Scientist: The target is a lipocalin-like domain-containing protein from an unclassified Streptomyces.

Target sequence: MPEILVGAWESAQPGSNTTLAYRFTGDGRYAYAGVLTYPRSEQKDDFYLLKTTAVGKVDIDGQQLTLRPSSASTTRKDPRFPGDDYTDRPEPLTPKNFTWAVADEVLTLTGEDDLQFVFLRAAS

Starting minibinder: MSRRERARRLALKRNEALAILLRLLEEVSDRFRREIAVLYEIAEETGNIKAVLFLLYILLNMITDPEEKNRIKELIKAFEELKEEE

Computed backbone of the complex, before any changes:
């Protein structure tokens, strides 16, 4: 595991309503979280929440980065349709392939069709 | 290009992206249908392009079906274009 990748990386919307985050550890493991909390009205209990998490191993081969999840789950909360809520619903453990680059404390993961995901190094 | 012509082009691009969302809502598996409906709600009612894009990024990480993934990628590109023109 390259030392420059080790640590926490975040791509967050101002106002902290939505976060995409990765953490890589020196032993070749990762954690992922994608969280959106969206207010729907002026009432604080009228929102939508989607939270997905994954953990597993990360394989690095030069500039190639492969995420191999060992666990993945999703939580949904929607007070307008509470019967559709779930907590820690299991998700498929599909490998994710990226090209990675780090420059000036910015991590860029480039996926299929050259879609780029940009993260800033976070404290942790 | 005039300010009126730019506004018209943005409105047409927005309507096209919304049409893609509506079609996806009919085609997506039950597993993700609520998320697509929320995407449409955010995009149509508020125009909060950043929130739409972040939810699309989360969905792209979750979805494994190739046709659904391609639709999500198409939506990301459409909303990224809208974000650049604002």
């Amino acid at each position: 595991m390259p030392e420059i990748l080790v640590g926490a990386w975040e791509s967050a919307q101002p106002g902290s309503n939505t976060t995409l985050a990765y953490r890589f550890t020196g032993d070749g493991r990762y954690a992922y979280a994608g969280v959106l909390t969206y207010p729907r009205s002026e009432q604080k209990d009228d929102f939508y929440l989607l939270k997905t998490t994954a953990v597993g191993k990360v394989d690095i081969d030069g500039q190639q980065l492969t995420l191999r999840p060992s666990s993945a789950s999703t939580t949904r909360k929607d007070p307008r349709f509470p019967g559709d809520d779930y907590t820690d619903r299991p998700e498929p453990l599909t490998p994710k392939n990226f090209t990675w680059a780090v420059a000036d404390e910015v991590l860029t993961l480039t996926g299929e069709d050259d879609l780029q995901f940009v993260f800033l190094r976070a404290a942790s | 290009m005039s300010r009126r012509e730019r506004a018209r082009r943005l409105a047409l691009k927005r309507n096209e992206a919304l049409a893609i969302l509506l079609r996806l809502l009919e085609e997506v598996s039950d597993r993700f249908r609520r998320e697509i409906a929320v995407l449409y709600e955010i995009a149509e009612e508020t125009g909060n392009i950043k929130a739409v894009l972040f939810l699309l990024y989360i969905l792209l990480n979750m979805i494994t079906d190739p046709e659904e993934k391609n639709r999500i990628k198409e939506l990301i590109k459409a909303f990224e274009e809208l974000k650049e023109e604002e």

All structures and binding effects here are inferred by computation, not observed.

The first trial swaps M62, which lies against the target's T52 and T74. How does M62F affect the bound state?

Colleague: It is predicted to be greatly destabilised, with no reliable pose emerging. A rigid ring may not fit where flexible methionine does.

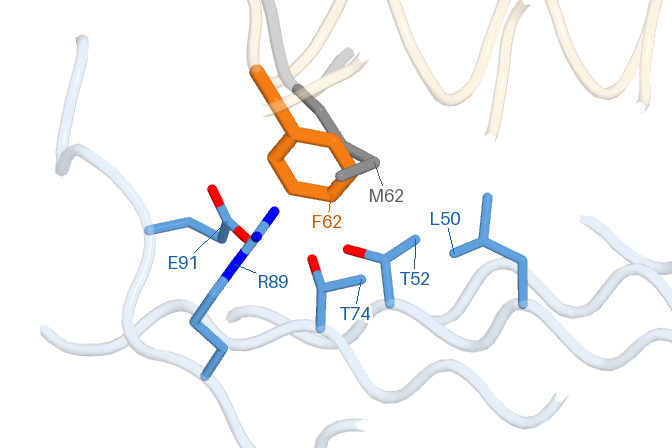
M62F beside target T52 and T74, with the old side chain gray, the new one orange and target residues blue. Only one of the repeated predictions is pictured each time, with dashes for its possible hydrogen bonds; the text follows the consensus of the predictions, so the two can differ.

Scientist: Binder L55 touches target L36, while L60 grazes target L115 and F117. How would you categorise L55E with L60V?

Colleague: Strongly affinity-reducing in the prediction, again without a dependable pose. Placing a charge against leucine could be costly, but the swaps aren't tested separately.

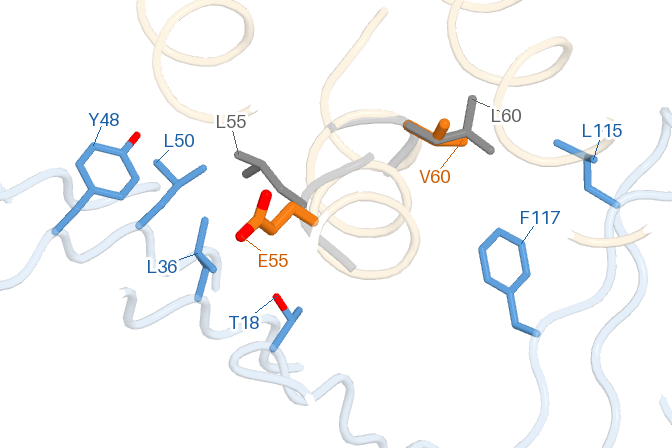
L55E and L60V near target L36, L115 and F117.

Scientist: F32, in a binder loop, only brushes target R89. Would F32Y strengthen binding?

Colleague: Yes, it is predicted to. The added hydroxyl hydrogen-bonds to target E91, and binder R31 gains a backbone hydrogen bond to target R89. These probably anchor the loop, outweighing contacts lost elsewhere, including binder R34's salt bridge to target D78. This design becomes the parent.

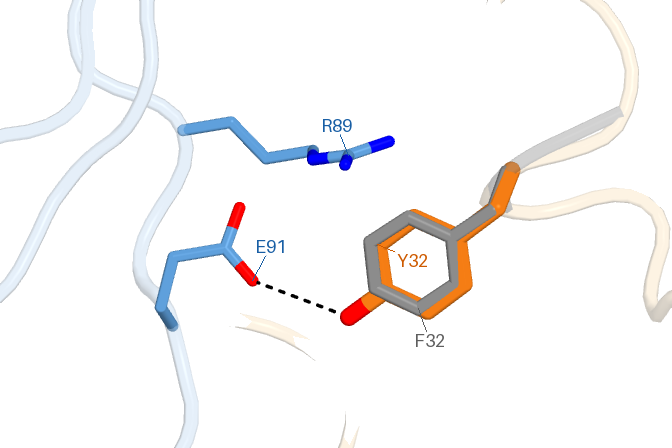
F32Y with target R89 and E91.

Scientist: Binder R34 touches target R76 and F81 and forms a salt bridge with D84. Binder F54 covers target S11, Q13, T18 and L20. What is expected of R34K with F54G?

Colleague: Enhanced binding is expected, so both swaps join the parent. Lysine keeps the salt bridge. Glycine hardly reaches target T18, which binder I58 now touches. Losing the ring may let helix 3 settle closer, though neither swap can take the credit alone.

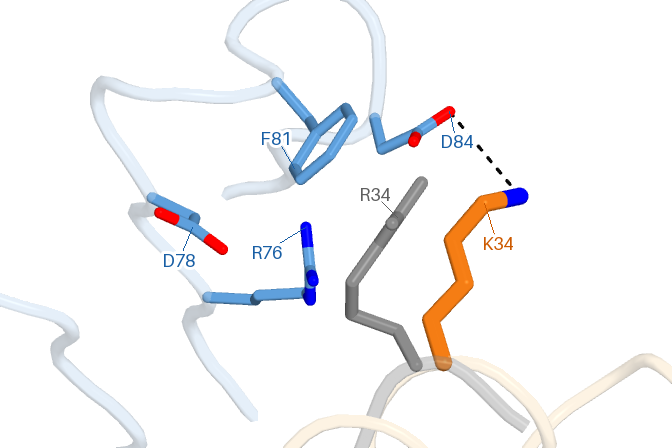
R34K with target R76, F81 and D84.

Scientist: I58, on that helix, nestles against target T18, G34, V35, L36 and L50. What does I58F do to the bound state?

Colleague: The prediction is a large destabilisation. The ring also reaches target K51 and T52, but binder M62 loses target T52 and binder T64 loses target P92. Despite new hydrogen bonds elsewhere, the extra bulk seems to disturb the helix's seating.

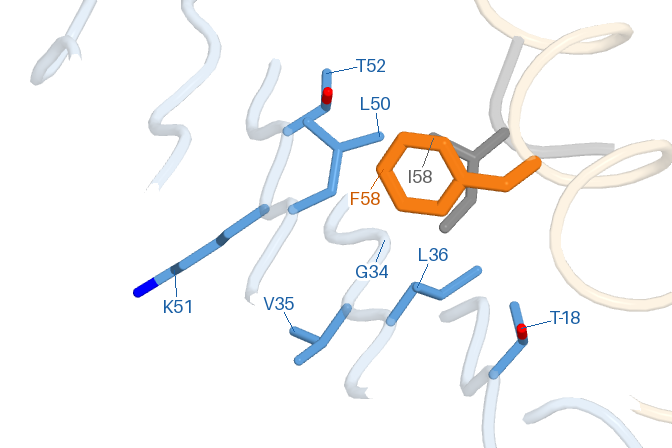
I58F among target T18, G34, V35, L36, L50, K51 and T52.

Scientist: Binder Y57 rests on target F117. Which category does Y57Q fall into?

Colleague: Affinity-neutral, as modelled, so the parent stays. Glutamine touches target F117 and L20, suggesting that this contact needs no aromatic ring.

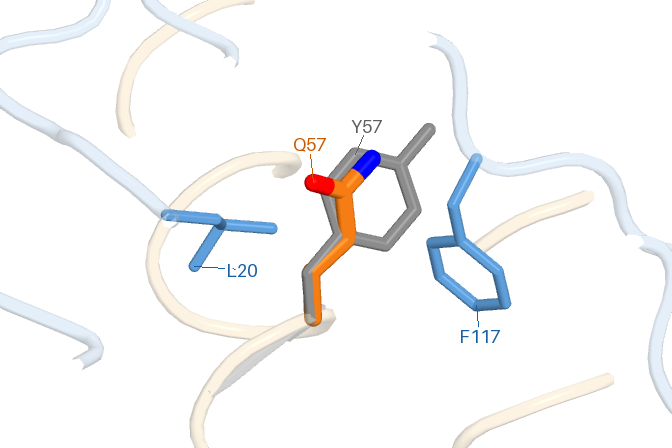
Y57Q with target L20 and F117.

Scientist: Binder E41 forms a salt bridge with target R40, and binder N48 hydrogen-bonds to target G15's backbone. Would E41M with N48A bind more strongly?

Colleague: No, predicted binding stays about the same, and neither swap is kept. Methionine lies along target R40, and alanine skims target Y38. Binder E45 replaces T46 as that tyrosine's hydrogen-bond partner. The original polar links appear dispensable, perhaps because new contacts compensate.

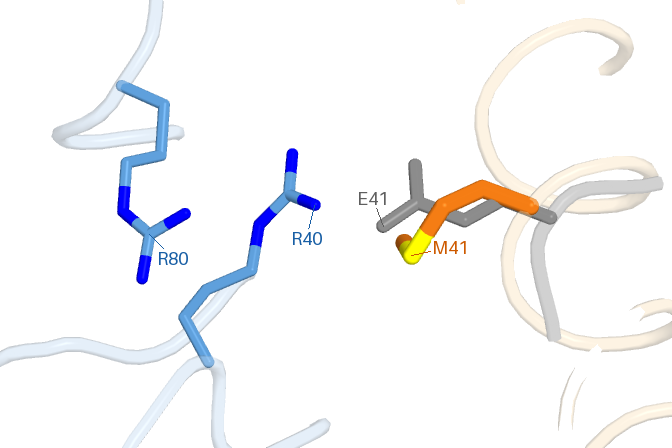
E41M with target R40 and R80.

Scientist: Back to binder M62, against target T52 and T74. Briefly, what is the expected effect of M62V?

Colleague: Essentially none is expected, so methionine stays. Valine keeps target T52 and trades T74 for E91. The site seems to accept a smaller aliphatic side chain more readily than a ring.

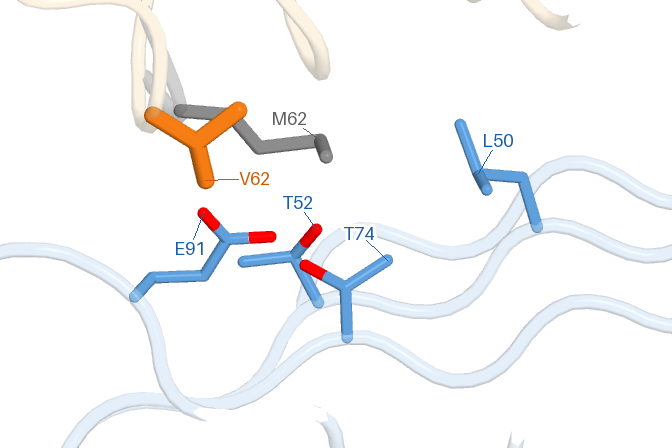
M62V with target T52, T74 and E91.

Scientist: Binder L55 now only grazes target T18, L36 and L50, and binder I76 touches target L115. How do L55F and I76V affect the bound state?

Colleague: It is predicted to be about unaltered, and the parent stands. Phenylalanine fits against target L36, Y48 and L50, while valine nearly lets go of L115. A gain could be offsetting a loss, or neither may matter much.

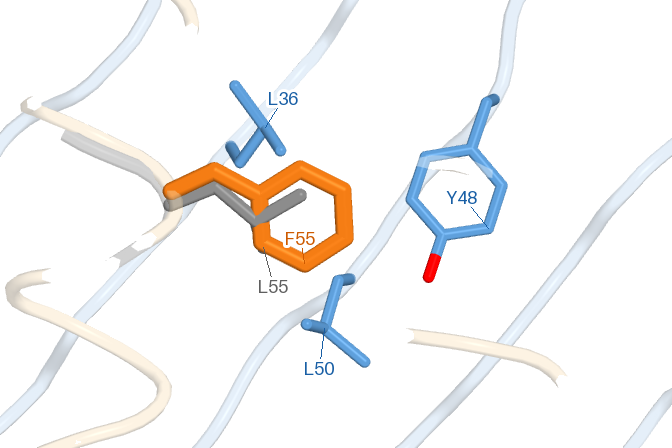
L55F with target L36, Y48 and L50.

Scientist: I42, on the binder's helix 2, leans on target Y38. How would you categorise I42W?

Colleague: Affinity-reducing, by prediction. Tryptophan also reaches target L36 and Y48, but target Y38's hydrogen bond moves from binder T46 to N48, and binder K34 leaves target R76. The large ring may nudge helix 2 out of place.

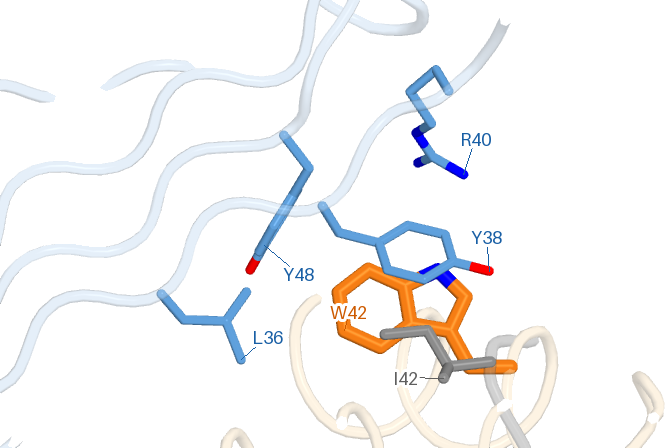
I42W with target L36, Y38 and Y48.

Scientist: Binder K50 touches target G15 and S16, and binder I58 occupies the patch around target V35, L36 and L50. Would K50Q with I58Q tighten binding?

Colleague: No, it is predicted to weaken sharply. Binder Q50 keeps only target S16. Binder Q58 touches target G34 and hydrogen-bonds to target L50's backbone, but gives up the other packing. I suspect that lost nonpolar contact, although the swaps come together.

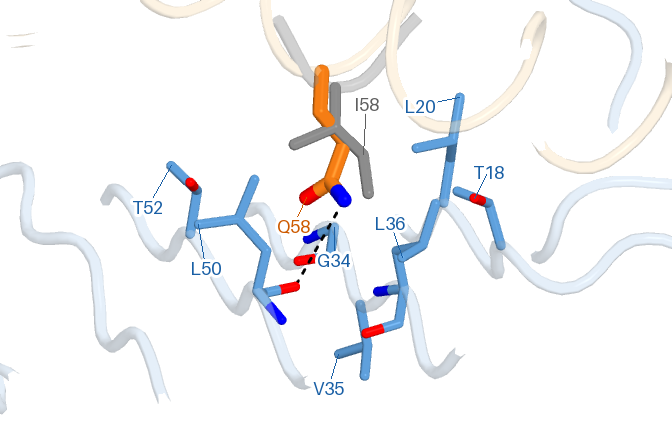
I58Q with target G34, V35, L36 and L50.

Scientist: Binder V38 sits against target Y48, and binder L55 lightly touches target T18, L36 and L50. What should I expect from V38I with L55V?

Colleague: Expect much weaker binding. Binder I38 adds target R40, binder V55 touches only target L36, and binder K34 loses target R76. Those modest shifts don't explain the drop or show which swap causes it.

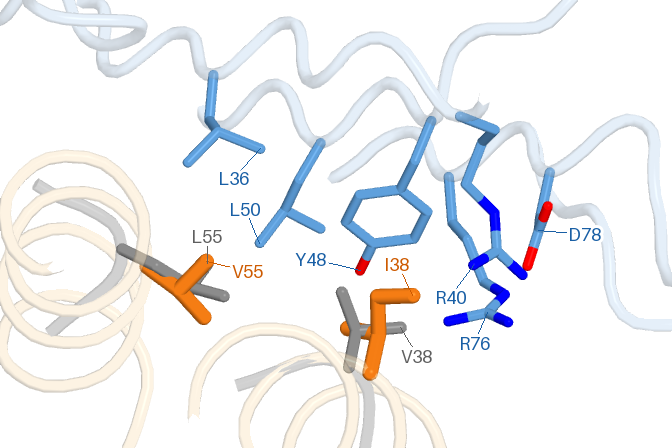
V38I and L55V with target L36, R40, Y48 and L50.

Scientist: Binder K34 touches target R76 and pairs with D84's charge, while binder K50 meets target G15 and S16. What do K34Y and K50R do to the bound state?

Colleague: It is modelled as roughly unchanged, so neither carries forward. Arginine keeps the same partners. Tyrosine spreads across target Y48, R76, F81 and D84 and hydrogen-bonds to D78, possibly making up for the lost salt bridge.

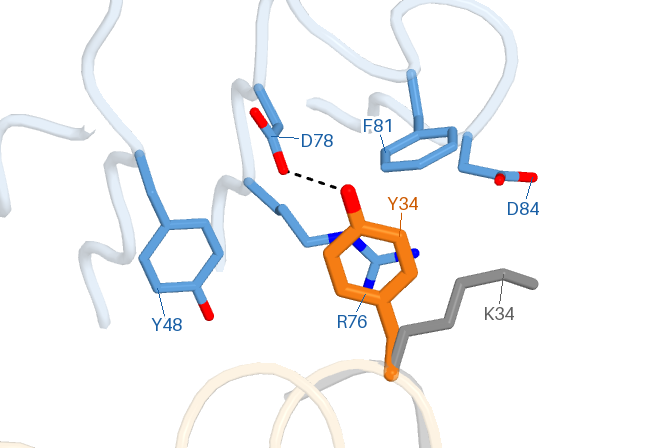
K34Y with target Y48, R76, D78, F81 and D84.

Scientist: Binder A51 touches target Y38. Is A51R affinity-enhancing, reducing or neutral?

Colleague: Predicted neutral, leaving the parent as it is. Arginine keeps that contact and hydrogen-bonds to target N17, while target Y38 exchanges its hydrogen bond with binder T46 for one with E41. There seems to be room for a long side chain, but little reward.

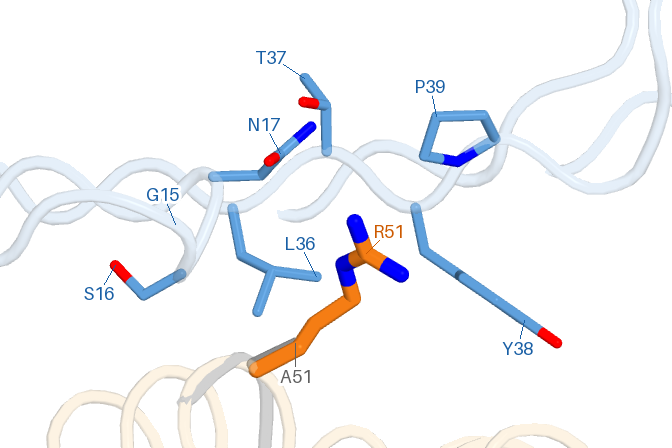
A51R with target N17 and Y38.

Scientist: Take binder Y57 again, resting on target F117. Would Y57N strengthen binding?

Colleague: No, computed binding is about the same, and tyrosine remains. Even short asparagine reaches target F117, which reinforces the idea that the ring is optional.

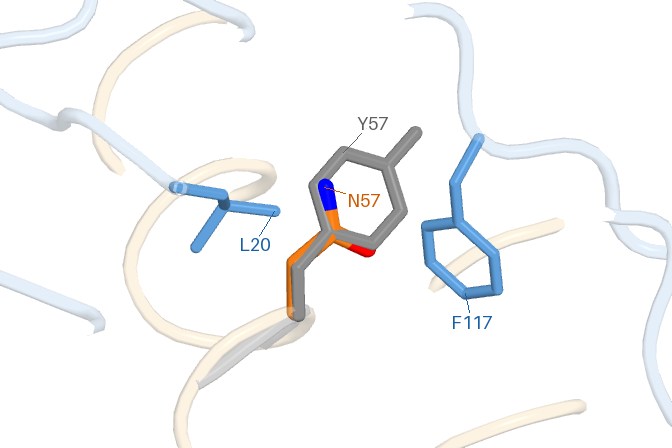
Y57N with target L20 and F117.

Scientist: And the expected effect of I42K, where the binder's isoleucine leans on target Y38?

Colleague: Binding is expected to diminish greatly. Lysine still touches target Y38 and hydrogen-bonds to P39's backbone, but binder T46 loses its hydrogen bond to that tyrosine. Other designs tolerate that loss, so it is unlikely to be the whole cause. Compact, nonpolar isoleucine probably fits best, and a positive charge near target R40 may add a penalty.

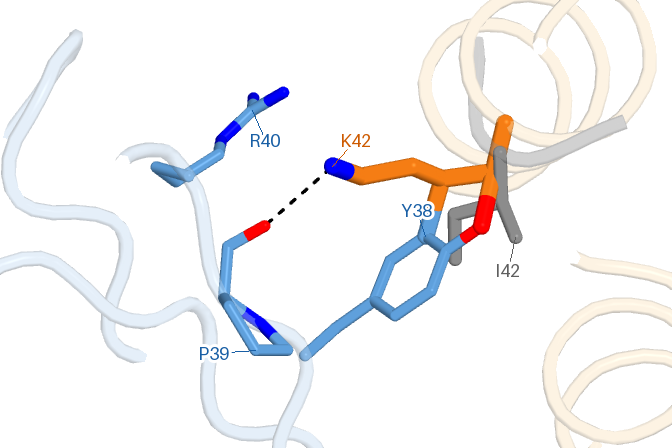
I42K with target Y38, P39 and R40.

Scientist: Binder K50 lies against the target loop at G15 and S16. How does K50S alone affect the bound state?

Colleague: It is predicted to be much the same, so the swap isn't kept. Serine makes no lasting contact, while binder N48 and A51 pick up target N17. Lysine looks dispensable, which points further toward I58Q as the trouble in the earlier pair.

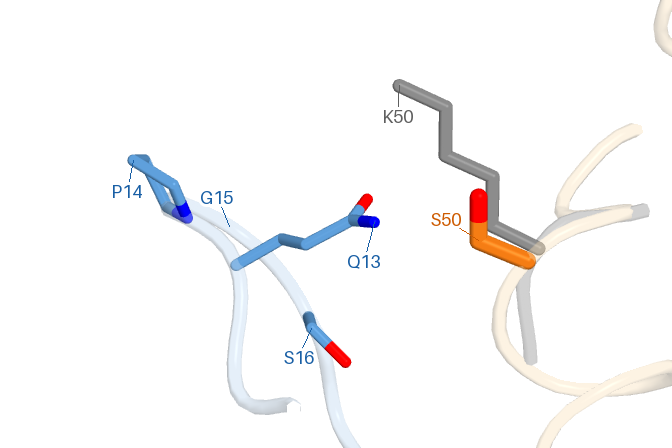
K50S near target G15 and S16.

Scientist: Binder I58 packs against the target's V35, L36 and L50, and binder K73 forms salt bridges with target E112 and D113. How would you categorise I58K with K73T?

Colleague: Strongly affinity-reducing, the prediction giving no trustworthy pose. Burying lysine in that largely nonpolar patch is a plausible cause, but the salt bridges go too, so this trial can't separate them.

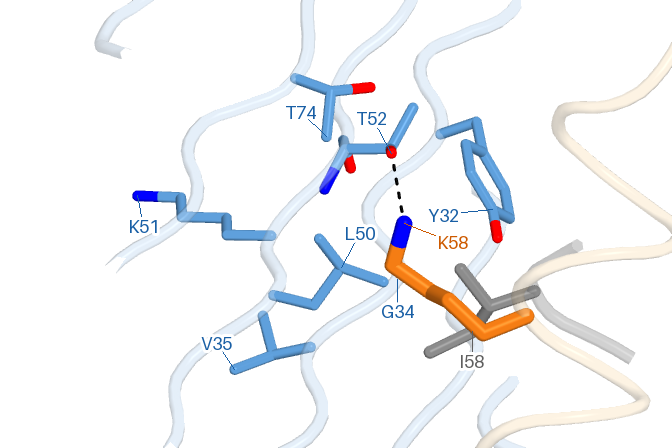
I58K with target G34, V35, L50 and T52.

Scientist: If the binder carried only K73E, reversing the charge that pairs with target E112 and D113, would it bind more strongly?

Colleague: No, predicted binding stays about level, and the parent is retained. Glutamate touches target D113 and L115 despite sitting near D113's like charge. The salt bridges apparently add little, perhaps because they are exposed to water. That makes I58K the likelier culprit in the previous trial.

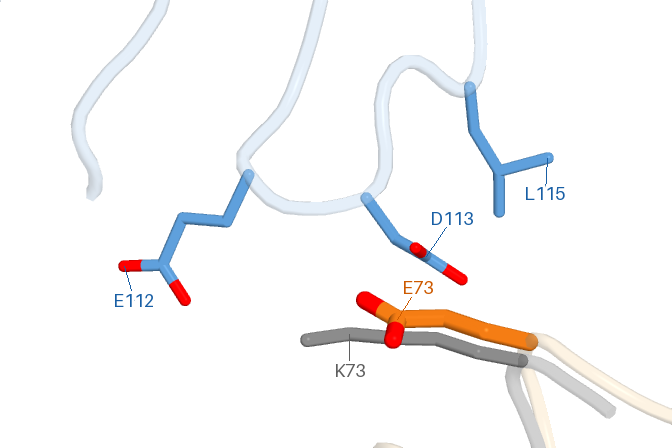
K73E with target E112, D113 and L115.

Scientist: Which design is best overall?

Colleague: The one carrying F32Y, R34K and F54G. It is predicted to bind far better than the start, with a confidently modelled interface.

Final sequence: MSRRERARRLALKRNEALAILLRLLEEVSDRYRKEIAVLYEIAEETGNIKAVLGLLYILLNMITDPEEKNRIKELIKAFEELKEEE

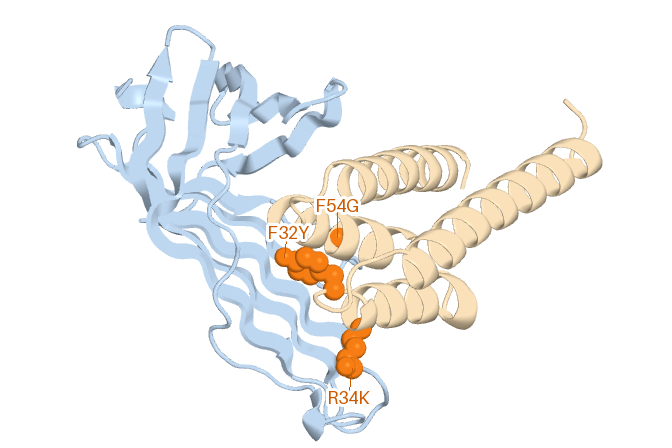
The final complex, with the target pale blue, the binder pale orange and side chains that differ from the start as orange spheres.

Scientist: So what does this target want from a binder?

Colleague: The predictions favor medium-sized aliphatic side chains at the binder's main contacts: I58 against target V35, L36 and L50, I42 against target Y38, and methionine or valine at 62 against target T52. They also favor tyrosine at binder position 32, hydrogen-bonding to target E91, and K34 together with G54.

Binder positions 50, 51, 57 and 73 look tolerant, though no swap there improves predicted binding. Binder V38 and L55 are safest left alone, with L55F tolerated alongside I76V. Avoid large rings at binder positions 42, 58 and 62, lysine at 42, and probably polar or charged side chains at 58. Additional contacts alone are a poor guide, since bulkier residues can touch more of this target and still be predicted to bind less well.